# Interface mutations in an antibody Fv designed against a SnoaL-like protein

SnoaL-like protein target: MSTARTVTLEELTRALRDAWDADTCAPEDRPAWSPQNPARGQCITTVLVVHDFLGGELVRGEVHVGGQQVDYHWWNRLADGTEIDLTREQFGADELVTGRQMVERPTGPHRVEREYERLSTRVLDRLDAADDPKTR

Starting Fv, with heavy (HC) and light (LC) chains each numbered sequentially: VH: EVQLLESGGGLVQPGGSLRLTCATSGFTISSYDMSWVRQAPGKGLEWVSSYDSVDGETYYADSVKGRFTISRDNSKSTLSLHMNSLRAEDSALYFCAKSGDPKLHGGAITSWGQGTLVTVSS VL: DIQMTQSPSTLSASVGDRVTITCRASQSIFFYLAWYQQKPGKAPKLLIYTNTSLESGVPSRFSGSGSGTEFTLTISSLQPDDFATYYCQHDDGERLTFGQGTKVEIK

In silico complex, binder last:
Amino acid sequence: MSTARTVTLEELTRALRDAWDADTCAPEDRPAWSPQNPARGQCITTVLVVHDFLGGELVRGEVHVGGQQVDYHWWNRLADGTEIDLTREQFGADELVTGRQMVERPTGPHRVEREYERLSTRVLDRLDAADDPKTR
Amino acid sequence: EVQLLESGGGLVQPGGSLRLTCATSGFTISSYDMSWVRQAPGKGLEWVSSYDSVDGETYYADSVKGRFTISRDNSKSTLSLHMNSLRAEDSALYFCAKSGDPKLHGGAITSWGQGTLVTVSS
Amino acid sequence: DIQMTQSPSTLSASVGDRVTITCRASQSIFFYLAWYQQKPGKAPKLLIYTNTSLESGVPSRFSGSGSGTEFTLTISSLQPDDFATYYCQHDDGERLTFGQGTKVEIK
Repeated sequence: MSTARTVTLEELTRALRDAWDADTCAPEDRPAWSPQNPARGQCITTVLVVHDFLGGELVRGEVHVGGQQVDYHWWNRLADGTEIDLTREQFGADELVTGRQMVERPTGPHRVEREYERLSTRVLDRLDAADDPKTR
Repeated sequence: EVQLLESGGGLVQPGGSLRLTCATSGFTISSYDMSWVRQAPGKGLEWVSSYDSVDGETYYADSVKGRFTISRDNSKSTLSLHMNSLRAEDSALYFCAKSGDPKLHGGAITSWGQGTLVTVSS
Repeated sequence: DIQMTQSPSTLSASVGDRVTITCRASQSIFFYLAWYQQKPGKAPKLLIYTNTSLESGVPSRFSGSGSGTEFTLTISSLQPDDFATYYCQHDDGERLTFGQGTKVEIK
């Protein structure tokens, strides 16, 4: 395994999109997940994987439908101030994202640990496969 | 209106058994995590057991594992706690607890019953 | 296994005081932290969920803050109805863990 190579945002994004499945989203979002909207329910597990590679901060907002909060949304803010929201496409026109709160990444267990670990493993496997001279 | 009504408490000898029941109304019991939380007289809150709404997994505090069994009956809208091999330290007021919306409340308990008292005494 | 430690255990205060209660986690935790109020002979009542969100019907003088291992419940101006015991609680996806409680008493 080579440890000298830095993963680009482009490479990470492609690996994430290819890895998203019903079992990598938050458990409560699993029934709504489909291949036609692969980002649905993926925001919290995706921001943890992005944070593993690129660091920075986790950002939490609110999702509103018809003036009522129905969910939260998560994205990343990198050290240089760039914000990355790889799962924003999950939302339809009636789902409005508002607000922002910086949240510290935990070191202990959390509610989406298993889904995050699945996503992380799949992303690493895909990045390793893309790096293999034999499969290029 | 969400209502949780516990029953089945009482006085029992050490080593005995009890079955607690929580009758629920005003929500679909299978849509929310359900828990038992106990409080000994003059003491704090102690989580006992949970029934996960998504995958049906059950979880137990180490102090009750192997002795207590949580179960849910969706058709009757009831949560139960079977308690075996009871000890003096199990004496407490037992609350039935409903967690909130999985998307919004993050595991927080939004509704509590009034509790049923279990006393384990010789 | 995450331990939640509250401080102080008991706090004496007067109506109008700003009250601060601290909950410390043994490890850095996410935002899955709740605060409850309990009066003698009553079931607990949810005040704050997901660290900073106010439960419906709870007065705006209650607020939650903090991150990592240190979390705070603040009552901006204590009212007679607020003399009670307060608990923090964390949910790690499997276990619920309560703090030991903080009793707020009249001075």

All structures and binding outcomes described here are computed, and none is measured.

## HC CDR3 and LC CDR1

Step 1 combines HC Lys103Leu and HC Leu104Arg, and predicted affinity decreases sharply. In the parent sequence, HC Lys103 forms a salt bridge with target Asp29 and lies against target Glu28 and Asp71. Leucine stays among these acidic residues but cannot pair with their charges. HC Arg104 gains a hydrogen bond to the backbone of target Gln69 while losing contact with Asp71. The missing salt bridge is a plausible cause, although this step does not separate the mutations.

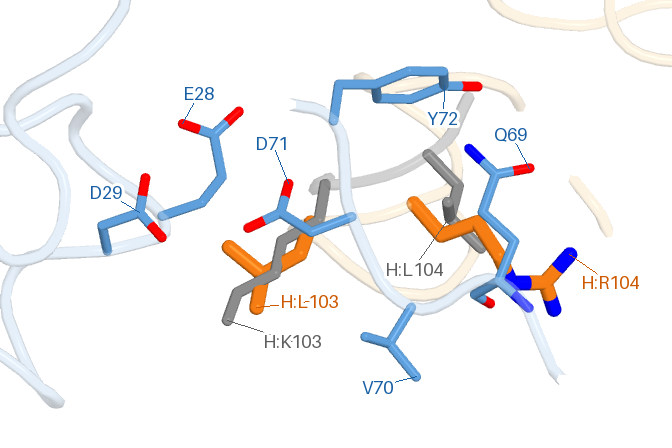
HC Lys103Leu and Leu104Arg near target Glu28, Asp29 and Gln69 to Tyr72, with old side chains in gray, new ones in orange and target residues in blue. These views use one predicted model apiece and draw its polar contacts as dashes; the description keeps to bonds found in a majority of the models.

Step 2, LC Gln27Arg, leaves predicted affinity about the same and is not retained. The glutamine rests against target Gly108, whereas arginine only grazes the Thr107 to Pro109 loop. The added charge apparently finds no partner there.

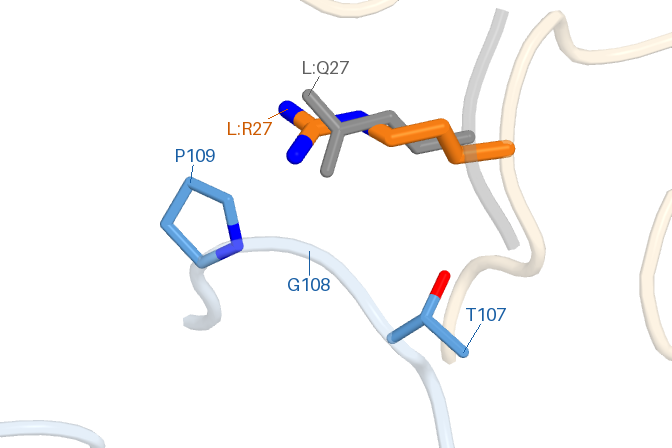
LC Gln27Arg beside target Thr107, Gly108 and Pro109.

In step 3, LC Phe30Asp with LC Ser53Arg is predicted to impair binding. LC Phe30 occupies a largely hydrophobic patch formed by target Ile44, Leu58, Trp74, Val103, Pro106 and His110, of which aspartate reaches only Pro106. In CDR2, LC Arg53 gains a salt bridge with target Glu62 and hydrogen bonds to Gln69 and Tyr72. Losing the nonpolar packing probably outweighs these gains, and neither mutation is kept.

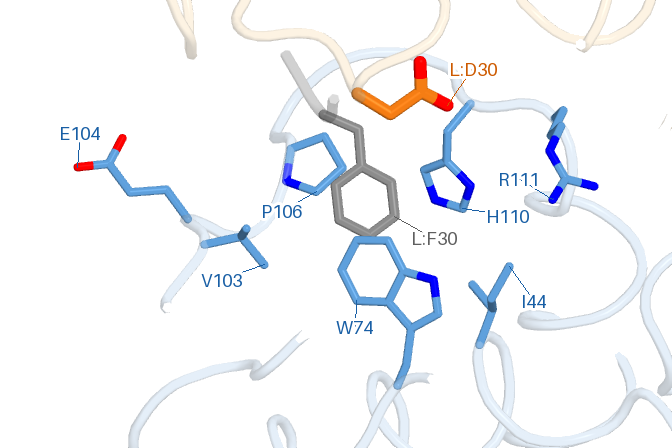
LC Phe30Asp with target Ile44, Trp74, Val103, Pro106 and His110.

Step 4 tests HC Lys103Leu alone, and the variant is far inferior by the score. No reliable binding pose emerges, so its contacts cannot be described. This single mutation is enough to cause a large predicted loss, which suggests that the lysine's charge matters beside target Glu28, Asp29 and Asp71.

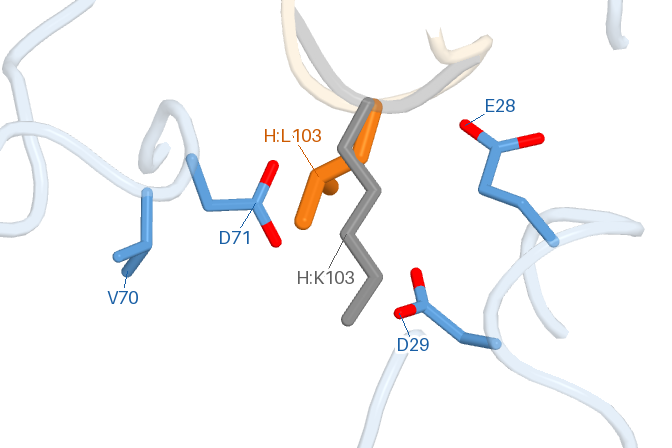
HC Lys103Leu superimposed on the parent pose, near target Glu28, Asp29, Val70 and Asp71.

## LC contacts around target Arg60 and Arg111

Step 5 introduces LC Thr52Ser, with no appreciable change in predicted affinity. This CDR2 threonine hydrogen-bonds to target Arg60, while serine makes only glancing contact with Arg60 and Gln101. The bond therefore seems to contribute little.

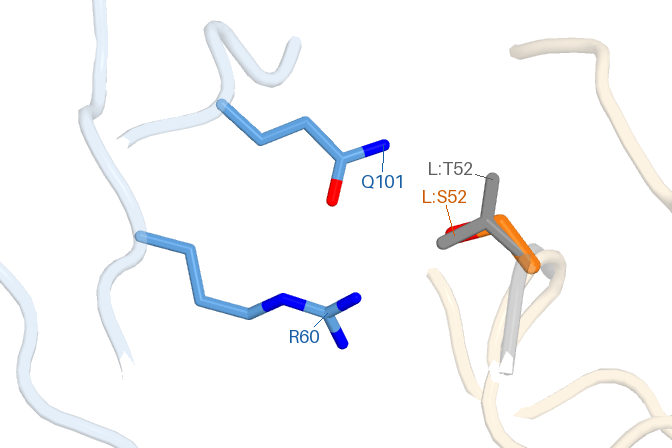
LC Thr52Ser near target Arg60 and Gln101.

LC Tyr32His, in step 6, is comparable to the parent sequence by the score. Either ring at this CDR1 position lies against target Arg111, so the smaller one appears to serve equally well. Elsewhere, HC Val54 loses contact with target Pro27 at no evident cost.

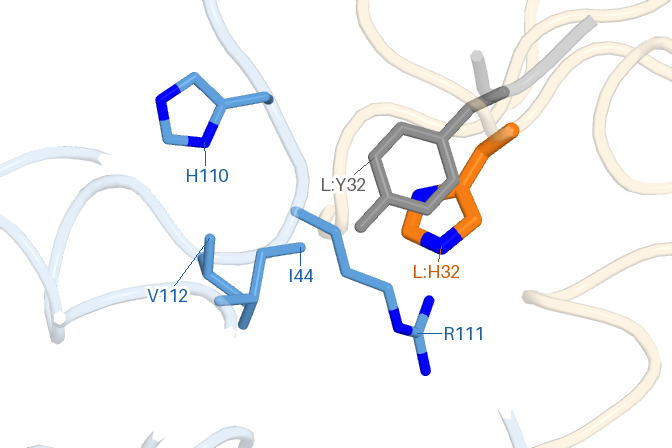
LC Tyr32His with target Ile44, His110, Arg111 and Val112.

Predicted binding is also essentially unchanged by LC Asp92Ser in step 7. The CDR3 aspartate touches target Pro109 without forming a salt bridge, which may explain why a serine that merely brushes target His110 and Arg111 is tolerated. The starting design remains the parent sequence.

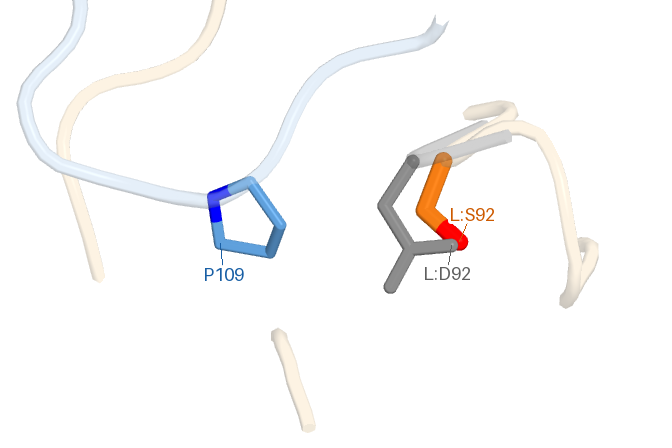
LC Asp92Ser beside target Pro109.

## Contacts with the target's Gln69 to Trp74 strand and Pro106 loop

Step 8 pairs HC Leu104Gly with LC Phe30Met and is predicted to impair binding severely. In the parent sequence, HC Leu104 lies along target Gln69, Val70 and Asp71, and its backbone hydrogen-bonds to Tyr72. Glycine removes that side chain and adds flexibility, while methionine replaces the ring in the hydrophobic patch. The variant cannot be placed on the target with confidence, and each mutation's share of the loss is unknown.

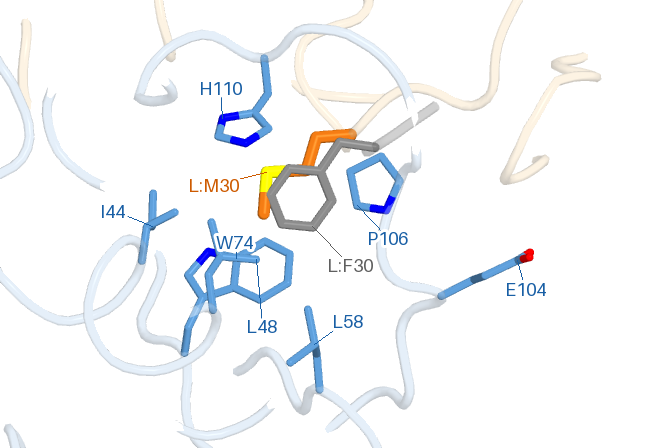
LC Phe30Met with target Ile44, Leu48, Leu58, Trp74, Pro106 and His110.

With HC Val54Pro and HC Leu104Thr in step 9, predicted affinity decreases. Proline in CDR2 gives up the valine's contact with target Pro27. The shorter, more polar HC Thr104 touches only target Val70 and lacks the backbone bond to Tyr72. Either loss could contribute, and neither mutation is carried forward.

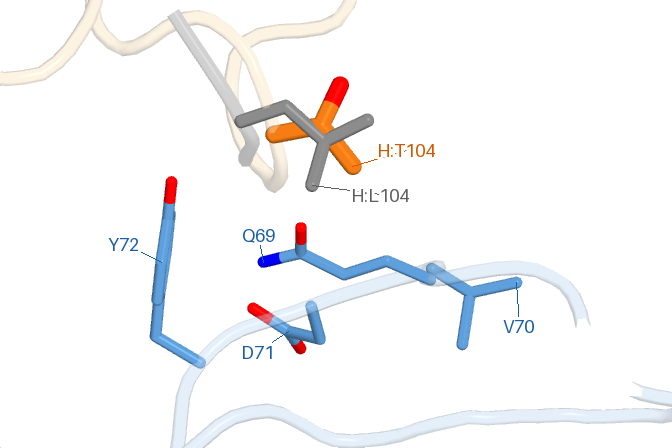
HC Leu104Thr along target Gln69, Val70, Asp71 and Tyr72.

Step 10, comprising HC Pro102Phe, LC Ile29Val and LC Thr50His, is inferior by the score. HC Phe102 keeps the contact with target Glu28 and also reaches Arg111, LC His50 hydrogen-bonds to target Arg60 instead of Tyr72, and LC residue 29 stays peripheral. Target Arg111 loses both its salt bridge with LC Asp91 and its contact with LC Tyr32, perhaps because the new phenyl ring competes for it. The backbone bond from HC Leu104 to target Tyr72 also disappears.

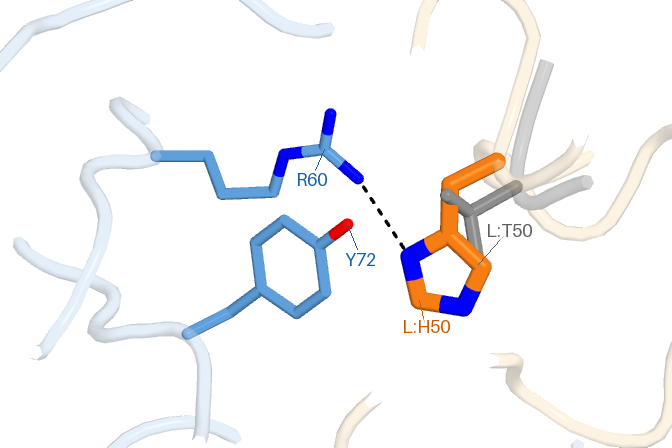
LC Thr50His with target Arg60 and Tyr72.

Step 11 makes LC Ser28Tyr, Ile29Ser and Thr52Glu, and predicted affinity decreases greatly. In the parent sequence, which is again retained, LC Ser28 forms backbone hydrogen bonds with target Thr107 and Gly108. LC Ile29 hardly meets the target, but this position commonly supports CDR1 from within, so serine might destabilize the loop. Without a dependable pose for the variant, this remains conjecture.

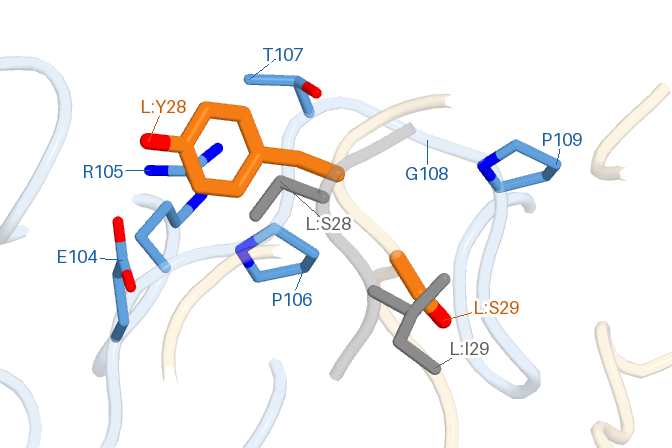
LC Ser28Tyr and Ile29Ser superimposed on the parent pose, beside target Glu104 to Pro109.

## LC CDR3 and target Glu28

Step 12, LC Gly93Arg, is predicted to improve binding, and the variant becomes the parent sequence. Glycine scarcely reaches target Arg111. The new side chain forms a salt bridge with target Glu28, rests against Pro27 and Arg111, and hydrogen-bonds to the Arg111 backbone. HC Val54 also gains contact with target Glu28. These interactions apparently outweigh any repulsion between the two nearby arginines.

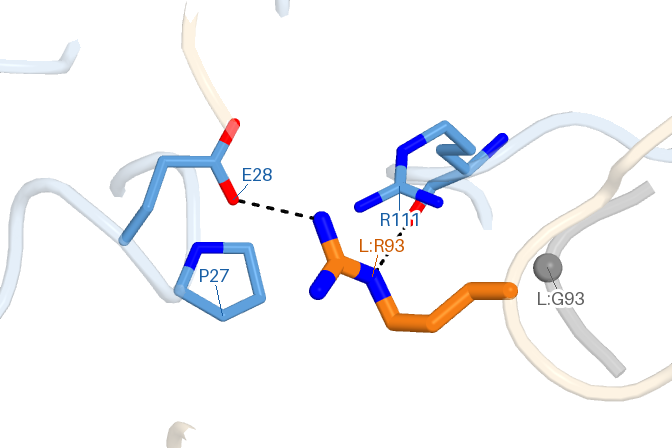
LC Gly93Arg with target Pro27, Glu28 and Arg111.

## LC CDR1, LC CDR2 and HC CDR3

Adding LC Ser28Arg and Ser53Tyr in step 13 gives a variant that is superior by the score, and both are carried forward. LC Arg28 preserves the backbone bonds to target Thr107 and Gly108. It trades the serine's side-chain bonds to Thr107 for one to the target Arg105 backbone, and lies along Pro106 and Thr107. LC Tyr53, where serine made almost no contact, sits against target Arg60, Glu62 and Tyr72 and hydrogen-bonds to Glu62. The greater reach of either side chain could explain the gain.

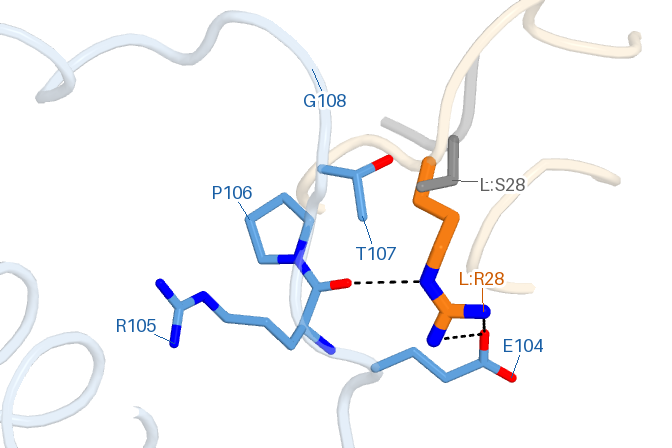
LC Ser28Arg beside target Glu104 to Gly108.

In step 14, LC Phe30Leu, Phe31Leu and Tyr32Asp are made together, and predicted affinity increases, so all three enter the parent sequence. LC Leu30 covers less of the hydrophobic patch but retains target Trp74, Pro106 and His110. LC Leu31 keeps target Arg60 and adds Val103. LC Asp32 stays against target Arg111, where its opposite charge may help, although no salt bridge appears. The contacts do not clearly explain the improvement, but aromatic rings are evidently dispensable in this combination.

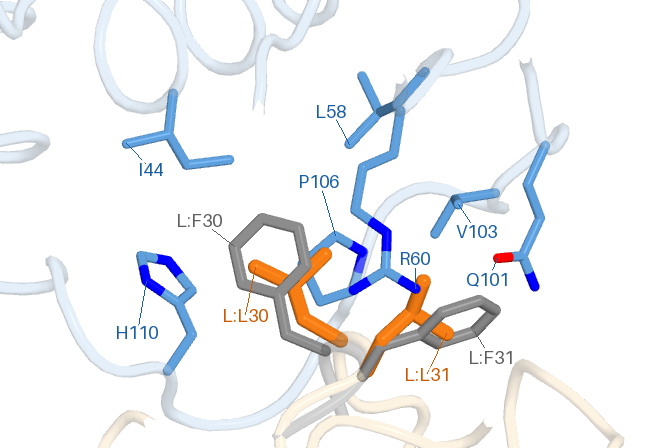
LC Phe30Leu and Phe31Leu with target Ile44, Leu58, Arg60, Val103, Pro106 and His110.

Step 15 combines HC Lys103Ala with LC Thr50Tyr and is far inferior by the score, so neither is kept. The Fv adopts a different pose. HC Ala103 lies by target Tyr72 and Trp74, with no salt bridge to Asp29, while LC residue 50 moves from target Arg60 and Tyr72 to Glu28 and Arg111. This fits an anchoring role for the lysine, though the bulky tyrosine may also drive the shift.

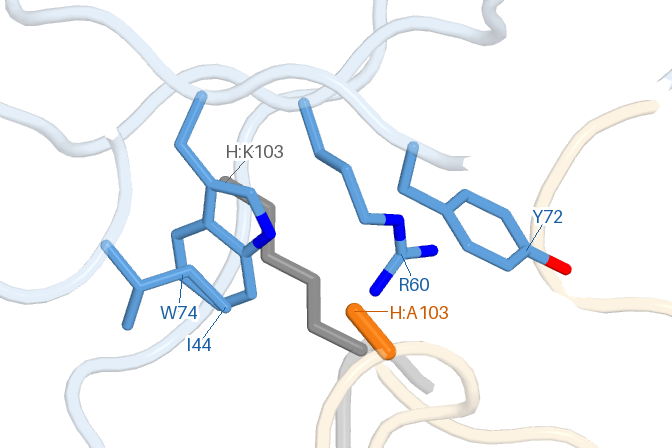
HC Lys103Ala with the parent Fv superimposed on the variant's pose, near target Ile44, Arg60, Tyr72 and Trp74.

## The whole interface

The best design comes from step 14 and carries LC Ser28Arg, Phe30Leu, Phe31Leu, Tyr32Asp, Ser53Tyr and Gly93Arg, with the HC unchanged. It is far superior to the starting design by the score, and its interface is predicted with confidence.

Final sequence: VH: EVQLLESGGGLVQPGGSLRLTCATSGFTISSYDMSWVRQAPGKGLEWVSSYDSVDGETYYADSVKGRFTISRDNSKSTLSLHMNSLRAEDSALYFCAKSGDPKLHGGAITSWGQGTLVTVSS VL: DIQMTQSPSTLSASVGDRVTITCRASQRILLDLAWYQQKPGKAPKLLIYTNTYLESGVPSRFSGSGSGTEFTLTISSLQPDDFATYYCQHDDRERLTFGQGTKVEIK

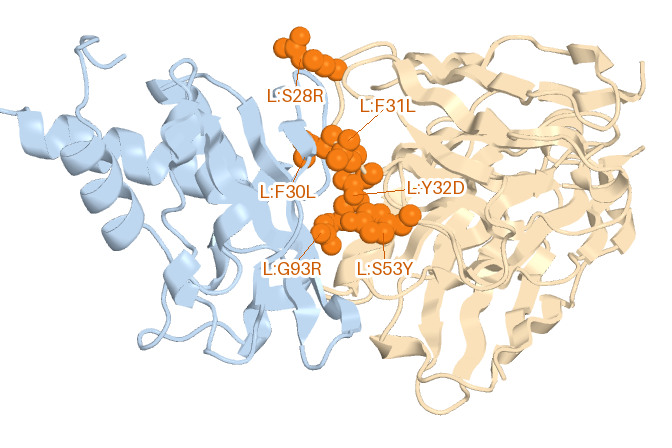
The final complex, with the target in pale blue, the Fv in pale orange and side chains that differ from the start as orange spheres.

The predictions favor positive side chains facing target Glu28 and Asp29, supplied by LC Arg93 and HC Lys103, each supported by a single-mutation comparison. They also favor leucine at HC 104 along the target's Gln69 to Tyr72 strand, and a hydrophobic residue such as leucine or phenylalanine at LC 30, although that evidence comes from combined mutations. The best model keeps LC Asp91 paired with target Arg111 and the backbone of LC residue 28 bonded to target Thr107 and Gly108. Longer hydrogen-bonding side chains, LC Arg28 and Tyr53, are favored as a pair, and LC Leu30, Leu31 and Asp32 as a group.

LC positions 27, 52 and 92 tolerate the single substitutions tried, without predicted benefit. The predictions argue most clearly against replacing HC Lys103 with a nonpolar residue, and more tentatively against shortening HC Leu104, placing a charge at LC 30 or disturbing the salt bridge to target Arg111.